# Mutating an antibody Fv against a GST N-terminal domain-containing protein

The target was a bacterial GST N-terminal domain-containing protein.

Target sequence: MATDHELVLYVMTGCPYCIKVKRFLADNGATIPERNISTDSDAEQTLIAVGGKRQVPCLFIDGKPLYESSDIIAWVQENLL

Starting Fv, with heavy (HC) and light (LC) chains each numbered sequentially: VH: QVQLQESGPGLVKPSETLSLTCTVSGFIIEISDIHWVRQAPGKGLEWLGVIVGIVPTMYNTPFTSRLTISVDTSKNQFSLKLSSVTAADTAVYYCAREDERYFDHWGQGTLVTVSS VL: EIVLTQSPDFQSVTPKEKVTITCRASQSVGIDLHWYQQKPDQSPKLLIKHADELESGIPSRFSGSGSGTDFTLTINSLEAEDAATYYCQQHNGSGTTFGQGTKLEIK

Co-folded model of the target and the binder:
């Protein structure tokens, strides 16, 4: 999907709130690149340093963090769908 | 208006399965996160688990082998099943809705007594 | 698992006094620490969310503070109706835990 935003979704293995967001994306035909902090320590460091806390899911929108699965879903509905 | 209400049998015999229903209204259940919490008489609150939307469940570690949380969206009902109960499972059971890591709405609670 | 330890377990208090209850987390929870009031035979009621945000409809005599591991609930002029048990709660996306509770009684 072509978009005016650079998007990256930070996730963790086994996170049910991450699965909630990913299922929403799949159900609506959207795809966002992921970084998994369970397997990528650089992603974990970036999430903490730039995002401000070790919490997933977190959607980076043009390098700015958006936390909370419900807020991420709302943003995607308003801006990509 | 957001409402949650627990219901169940009240009395369950040891070794049997405890089954509870949480009937909800006033919000979209498919995107809501519903937790179960219990409180033994005179004791504190103990988290049991959550169902995240209609997707996966997560259970408190001591309960992973005995606990099932599910949802029936057509009936606006969440269910809890706890197998192989003992007297230690006697408690008031609550369902609660999560909003941003806290529980903004709670059911009234239902007492389940495990006794012969 | 993150353990939340409250202090004190029990306190007998006089109306109009300032009451302070603490909650200590075994690991940092950032600001994701929430407070509930529970009166006898009632469900818990949310008081404070995200460490210091007062829930709508809760009297301004209640306030919260802290971040990381040390958190405080304050009742700035106790009223008789505030006799209850108070719980702190955290939820880090991997599970939820509650403090053991602090019971307040009126002298």
């Amino acid at each position: 999907m072509a978009t005016d935003h650079e998007l990256v979704l930070y996730v963790m293995t086994g996170c049910p709130y991450c699965i909630k967001v990913k299922r929403f994306l799949a159900d609506n035909g959207a795809t966002i690149p992921e970084r998994n902090i369970s397997t990528d320590s650089d992603a974990e460091q970036t999430l903490i340093a730039v995002g401000g806390k070790r919490q997933v899911p977190c959607l980076f929108i043009d390098g700015k963090p958006l936390y909370e699965s419900s807020d991420i879903i709302a943003w995607v509905q308003e801006n990509l769908l | 208006q957001v409402q949650l209400q627990e219901s169940g049998p009240g009395l369950v015999k040891p070794s049997e399965t405890l089954s509870l229903t949480c009937t909800v209204s006033g919000f979209i259940i498919e995107i809501s996160d519903i937790h179960w919490v219990r409180q033994a008489p005179g004791k504190g609150l103990e988290w049991l688990g959550v169902i995240v939307g209609i997707v996966p469940t997560m259970y408190n570690t001591p309960f992973t082998s005995r606990l099932t949380i599910s949802v029936d969206t057509s009936k606006n009902q969440f269910s809890l099943k706890l197998s192989s109960v003992t007297a230690a499972d006697t408690a008031v059971y609550y369902c609660a809705r999560e909003d941003e890591r806290y529980f903004d709405h709670w059911g009234q609670g239902t007492l389940v007594t495990v006794s012969s | 698992e993150i353990v939340l330890t409250q202090s004190p377990d029990f306190q007998s208090v006089t109306p109009k006094e300032k009451v302070t209850i603490t909650c200590r987390a075994s690991q940092s929870v950032g600001i994701d620490l929430h407070w509930y009031q529970q009166k006898p035979d009632q469900s818990p009621k949310l008081l404070i969310k995200h460490a210091d945000e007062l829930e709508s409809g809760i009297p301004s005599r209640f306030s919260g503070s802290g971040s990381g591991t040390d958190f405080t609930l304050t009742i700035n002029s106790l009223e008789a109706e505030d006799a209850a048990t108070y719980y702190c709660q955290q939820h880090n996306g991997s599970g939820t835990t509650f403090g053991q509770g602090t019971k307040l009684e009126i002298k």

All structures and binding changes described here were computed, not measured.

## Candidate 1: HC M58Q and LC G93N

The binder bearing HC M58Q and LC G93N was predicted to perform about as well as the starting design, which remained the incumbent, or best design so far. The mutations put polar amides into CDR-H2 and CDR-L3. Neither design could be placed reliably on the target, so contacts offered no explanation.

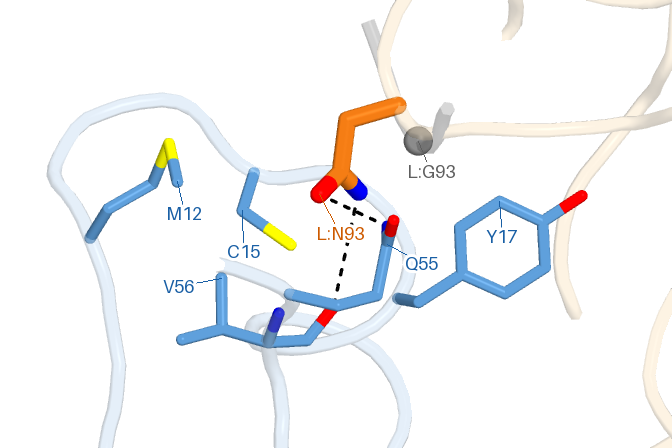
LC G93N near target M12, C15, Y17, Q55 and V56, with the old side chain in gray, the new in orange and target residues in blue. Here and below, any dashes link polar atoms that lie close in one sampled model; the text follows the consensus of the predictions, so the two can differ.

## Candidate 2: HC D33W

Incorporating HC D33W reduced predicted affinity. A small acid in CDR-H1 became a bulky aromatic residue. Either the lost charge or the added volume could have mattered, but the binding orientation was uncertain both before and after.

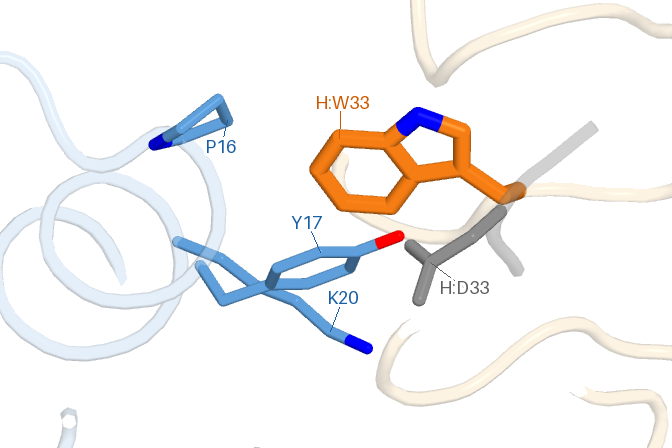
HC D33W with target P16, Y17 and K20.

## Candidate 3: HC E98Y

HC E98Y was expected to weaken the complex relative to the incumbent. Tyrosine could still form hydrogen bonds from this CDR-H3 position, but it lacked glutamate's charge and flexibility. No dependable contacts showed whether either difference was responsible.

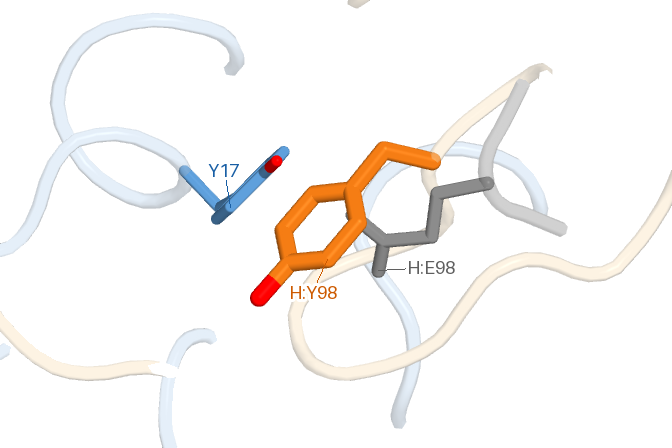
HC E98Y with target Y17.

## Candidate 4: LC G30E

With LC G30E present, the binder's modelled hold on the target stayed about the same. The new CDR-L1 glutamate rested against target K53, whereas the glycine had no well-defined placement. An acid beside a lysine was chemically reasonable, yet it brought no clear gain, and the incumbent stood.

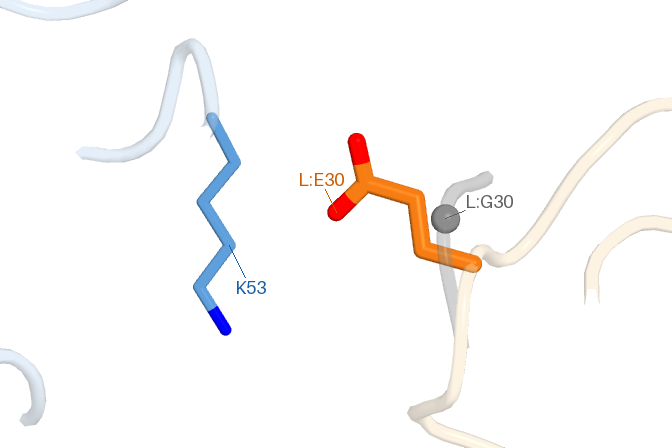
LC G30E with target K53.

## Candidate 5: HC D33Q and HC E98Y

HC D33Q and HC E98Y produced looser predicted binding than the incumbent. The pair removed negative charge from CDR-H1 and CDR-H3, and the interface remained unresolved. Because HC E98Y had been unfavorable alone, the glutamine's own effect could not be judged.

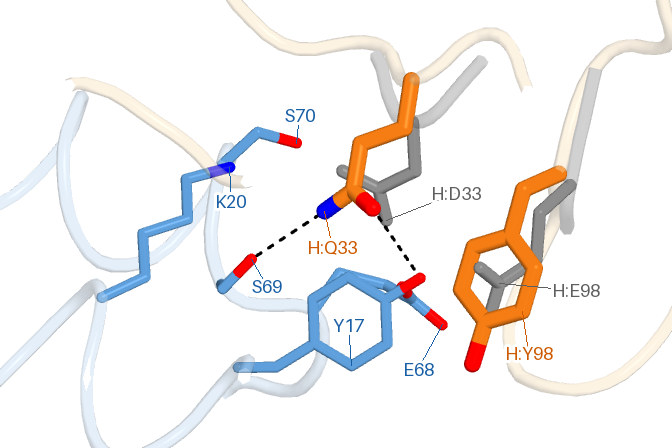
HC D33Q and HC E98Y near target Y17, K20, E68, S69 and S70, with the old binder laid onto the new pose.

## Candidate 6: HC R101S

Set against the incumbent, the HC R101S variant was predicted to bind more weakly. Serine replaced a long, positively charged CDR-H3 side chain with a short, neutral one. The structures were too uncertain to identify a lost partner.

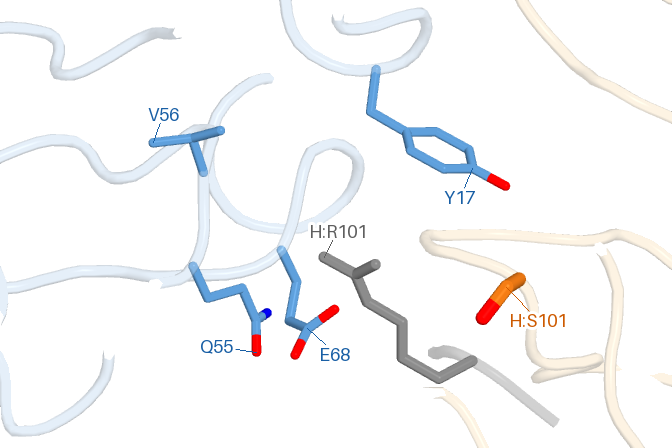
HC R101S with target Y17, Q55, V56 and E68.

## Candidate 7: HC R101G

The binder bearing HC R101G underperformed the incumbent in the prediction, again without trustworthy contacts. Since serine and glycine both fell short, loss of the arginine seemed a likelier cause in this background than glycine's flexibility alone.

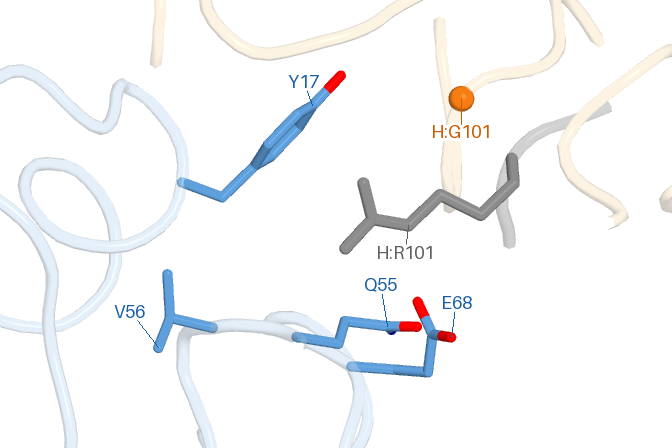
HC R101G with target Y17, Q55, V56 and E68.

## Candidate 8: HC D33N and HC E98L

Introducing HC D33N and HC E98L lowered computed affinity. Asparagine kept roughly the shape of aspartate, while leucine made the CDR-H3 site hydrophobic. No reliable geometry explained the result, but every candidate that removed either acid had fared worse, suggesting that these residues were useful.

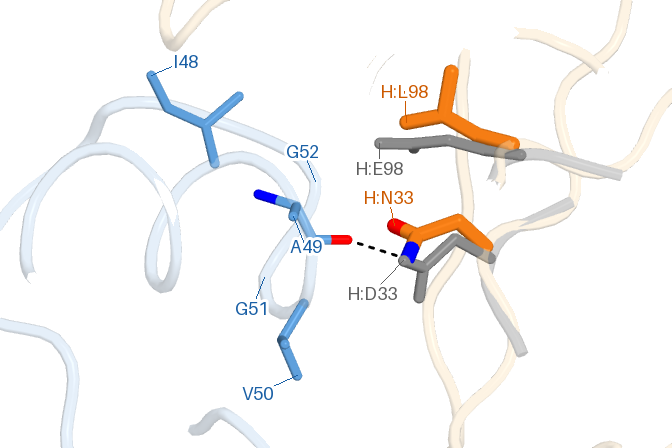
HC D33N and HC E98L near target I48 through G52, with the old binder superimposed on the new pose.

## Candidate 9: HC M58R

HC M58R was predicted to weaken the complex, leaving the starting design as the incumbent. A hydrophobic CDR-H2 side chain became positively charged. Neutral glutamine had been tolerated here alongside LC G93N, so arginine's charge or length may have been unsuitable, although no settled interface supported that inference.

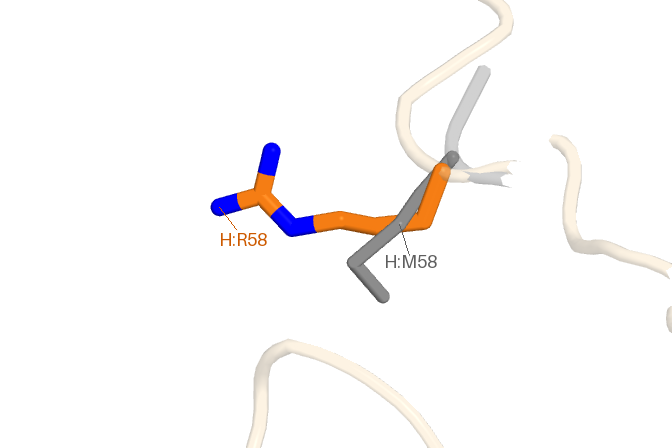
HC M58R, with the old binder laid onto the new pose and no target residue close enough to draw.

## Candidate 10: HC P56A

Once HC P56A was present, the binder's predicted hold tightened greatly. The incumbent had lacked a convincing orientation, but the new CDR-H2 alanine lay against P16 and I19 in a helical part of the target.

A methyl group suited this small hydrophobic patch. Removing proline's ring may also have let the loop adopt a better-fitting backbone shape, and the two effects could not be separated. This candidate became the incumbent.

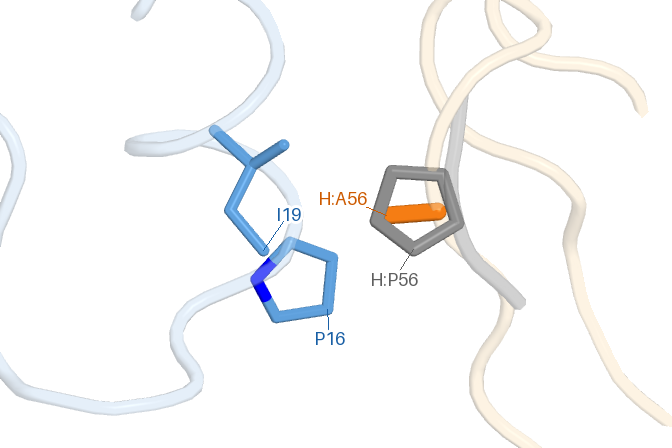
HC P56A with target P16 and I19.

## Candidate 11: LC N92Y and LC S94F

Compared with the incumbent, LC N92Y and LC S94F produced tighter predicted binding. Neither original CDR-L3 residue had touched the target consistently. LC Y92 now leaned on target Q55 and made a backbone hydrogen bond with it, while LC F94 nestled among target M12, C15, P16, Y17 and V56. Elsewhere, LC D32 gained a hydrogen bond to target Q55, and LC H91 lost its packing against target Y17.

The phenyl ring plausibly covered a largely nonpolar surface that serine could not fill, although neither mutation was tested alone. Both were carried forward with HC P56A.

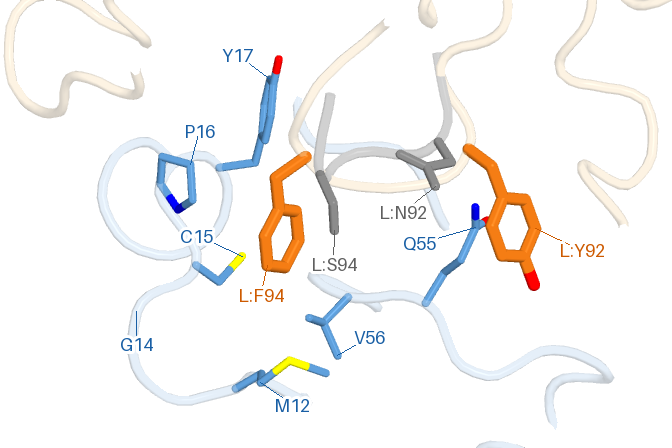
LC N92Y and LC S94F with target M12, C15, P16, Y17, Q55 and V56.

## Candidate 12: HC E100K and LC G30E

The variant with HC E100K and LC G30E was predicted to bind more tightly than the incumbent. In CDR-H3, HC E100 had sat near another acid, target D71. Lysine instead lay against that aspartate and formed a salt bridge. LC E30 reached target K53, where glycine had made no lasting contact.

Turning repulsion into attraction was an appealing explanation, especially as LC G30E had been neutral alone. That test had used an earlier background, however, so the gain belonged to the pair. Both mutations joined the incumbent.

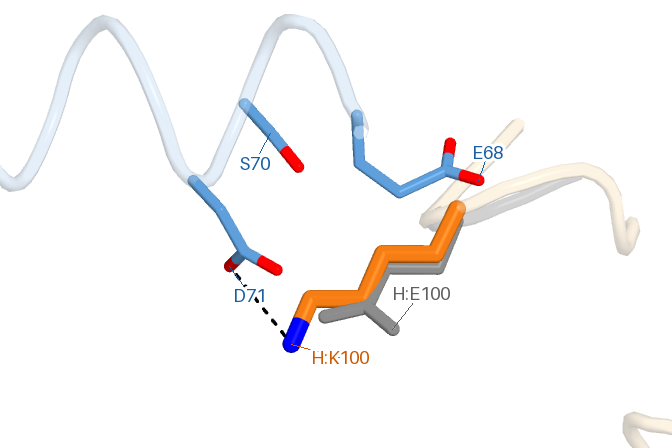
HC E100K with target E68, S70 and D71.

## Candidate 13: HC R101W and LC F94V

The binder bearing HC R101W and LC F94V was computed to underperform the incumbent. HC R101 had formed a salt bridge with target E68, whereas tryptophan packed against target Y17 and hydrogen-bonded to it. LC V94 retained none of phenylalanine's steady contacts. LC H91 also lost a hydrogen bond to target Y17, while LC D32 no longer sat near the like charge of target E68.

The new contacts and eased repulsion apparently did not repay the losses. Valine was probably too short to reach the nonpolar patch, but either mutation could have caused the decline, and neither was kept.

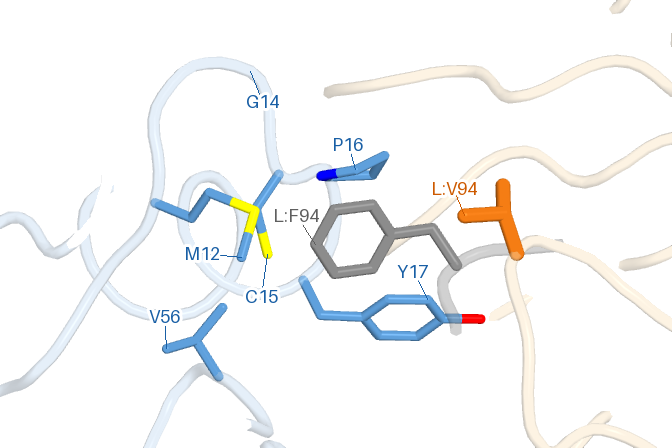
LC F94V with target M12, C15, P16, Y17 and V56.

## Candidate 14: HC D33I and HC M58T

Incorporating HC D33I and HC M58T reduced predicted affinity, and the incumbent stood. Isoleucine preserved packing against target Y17 and K20 but lost the salt bridge to K20. Threonine only grazed target P16, on which methionine had rested. Elsewhere, HC I31 gained a backbone hydrogen bond with target K20, while target E68 lost both its packing with HC R101 and its proximity to LC D32.

The missing salt bridge fitted the poor showing of every candidate that replaced HC D33, although reduced cover of target P16 could also have contributed.

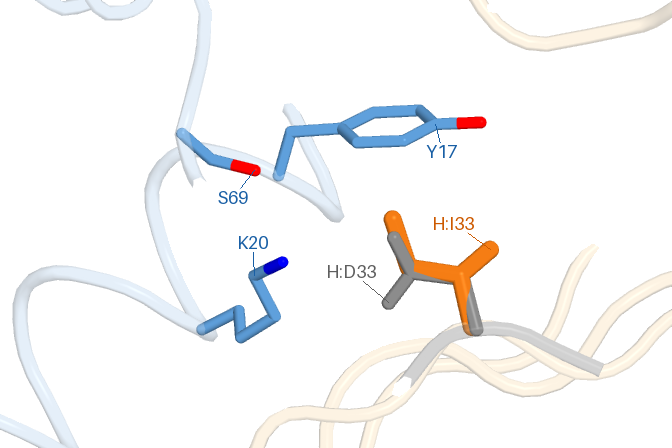
HC D33I with target Y17, K20 and S69.

## Candidate 15: HC G53V and LC F94Y

HC G53V with LC F94Y was expected to weaken the complex severely. In CDR-H2, valine pressed against target K20, which glycine had only brushed. LC Y94 still contacted target M12, C15, P16 and V56, but no longer Y17. Packing was also lost between HC I31 and target I73, and between HC D33 and target Y17.

A branched side chain may have crowded or reshaped CDR-H2, and tyrosine's hydroxyl may have suited the nonpolar patch poorly. The large decline could not be assigned to either alone, and both were discarded.

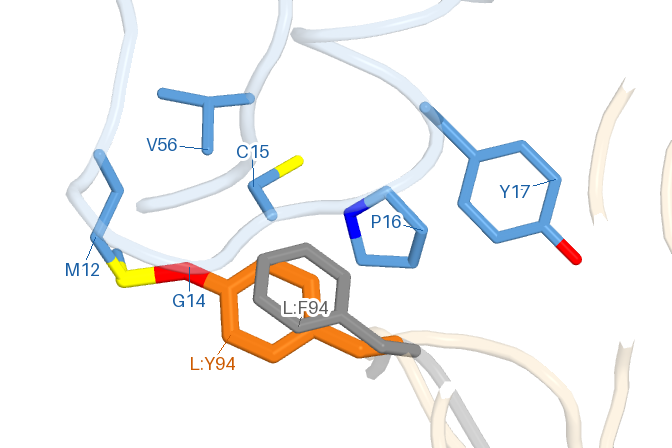
LC F94Y with target M12, C15, P16, Y17 and V56.

## Candidate 16: HC R101G and LC D32N

With HC R101G and LC D32N present, the modelled hold was essentially unchanged, so the incumbent remained. Glycine gave up the packing and salt bridge with target E68, while asparagine in CDR-L1 removed a negative charge near that same residue and made no persistent contact. HC D99 gained a hydrogen bond to target S70, and HC K100 came to rest against target E68.

HC R101G alone had been unfavorable in the starting design. Here, relief of repulsion and the new neighboring contacts may have compensated for losing the arginine.

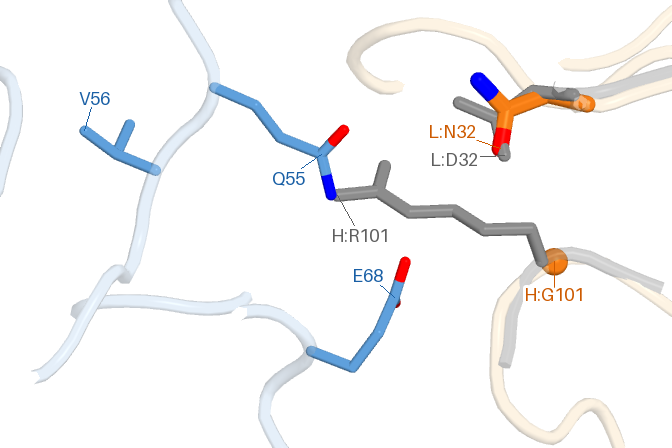
HC R101G and LC D32N with target Q55, V56 and E68.

## The final design

The best design was candidate 12, carrying HC P56A, HC E100K, LC G30E, LC N92Y and LC S94F. It was predicted to bind far better than the starting design, with a confidently modelled interface.

Final sequence: VH: QVQLQESGPGLVKPSETLSLTCTVSGFIIEISDIHWVRQAPGKGLEWLGVIVGIVATMYNTPFTSRLTISVDTSKNQFSLKLSSVTAADTAVYYCAREDKRYFDHWGQGTLVTVSS VL: EIVLTQSPDFQSVTPKEKVTITCRASQSVEIDLHWYQQKPDQSPKLLIKHADELESGIPSRFSGSGSGTDFTLTINSLEAEDAATYYCQQHYGFGTTFGQGTKLEIK

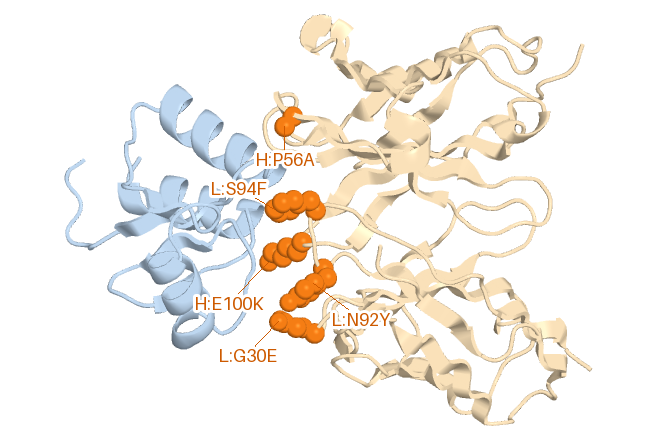
The whole final complex, with the target in pale blue, the binder in pale orange and side chains that differ from the start as orange spheres.

## What the target wanted from a binder

The predictions favored hydrophobic cover around target P16 and Y17. Alanine in place of HC P56, against target P16 and I19, gave the only gain traced to a single mutation. HC V52, V55 and M58 supplied neighboring packing, and HC I31 covered target F24 and I73. On the light chain, the favored pair was F94 on the nonpolar patch and Y92 beside target Q55. HC E98 and LC H91 provided hydrogen bonds to target Y17.

Around this surface, the predictions favored complementary charges: HC D33 opposite target K20, HC K100 opposite target D71, and HC R101 opposite target E68. The arginine was dispensable in the final background when LC D32N accompanied its removal. LC E30 met target K53, though it showed no benefit alone.

The predictions argued against proline at HC 56, arginine at HC 58, and replacing the acids at HC 33 and 98. With less certainty, because the mutations came in pairs, they also disfavored an acid at HC 100, valine at HC 53, and valine or tyrosine in place of LC F94.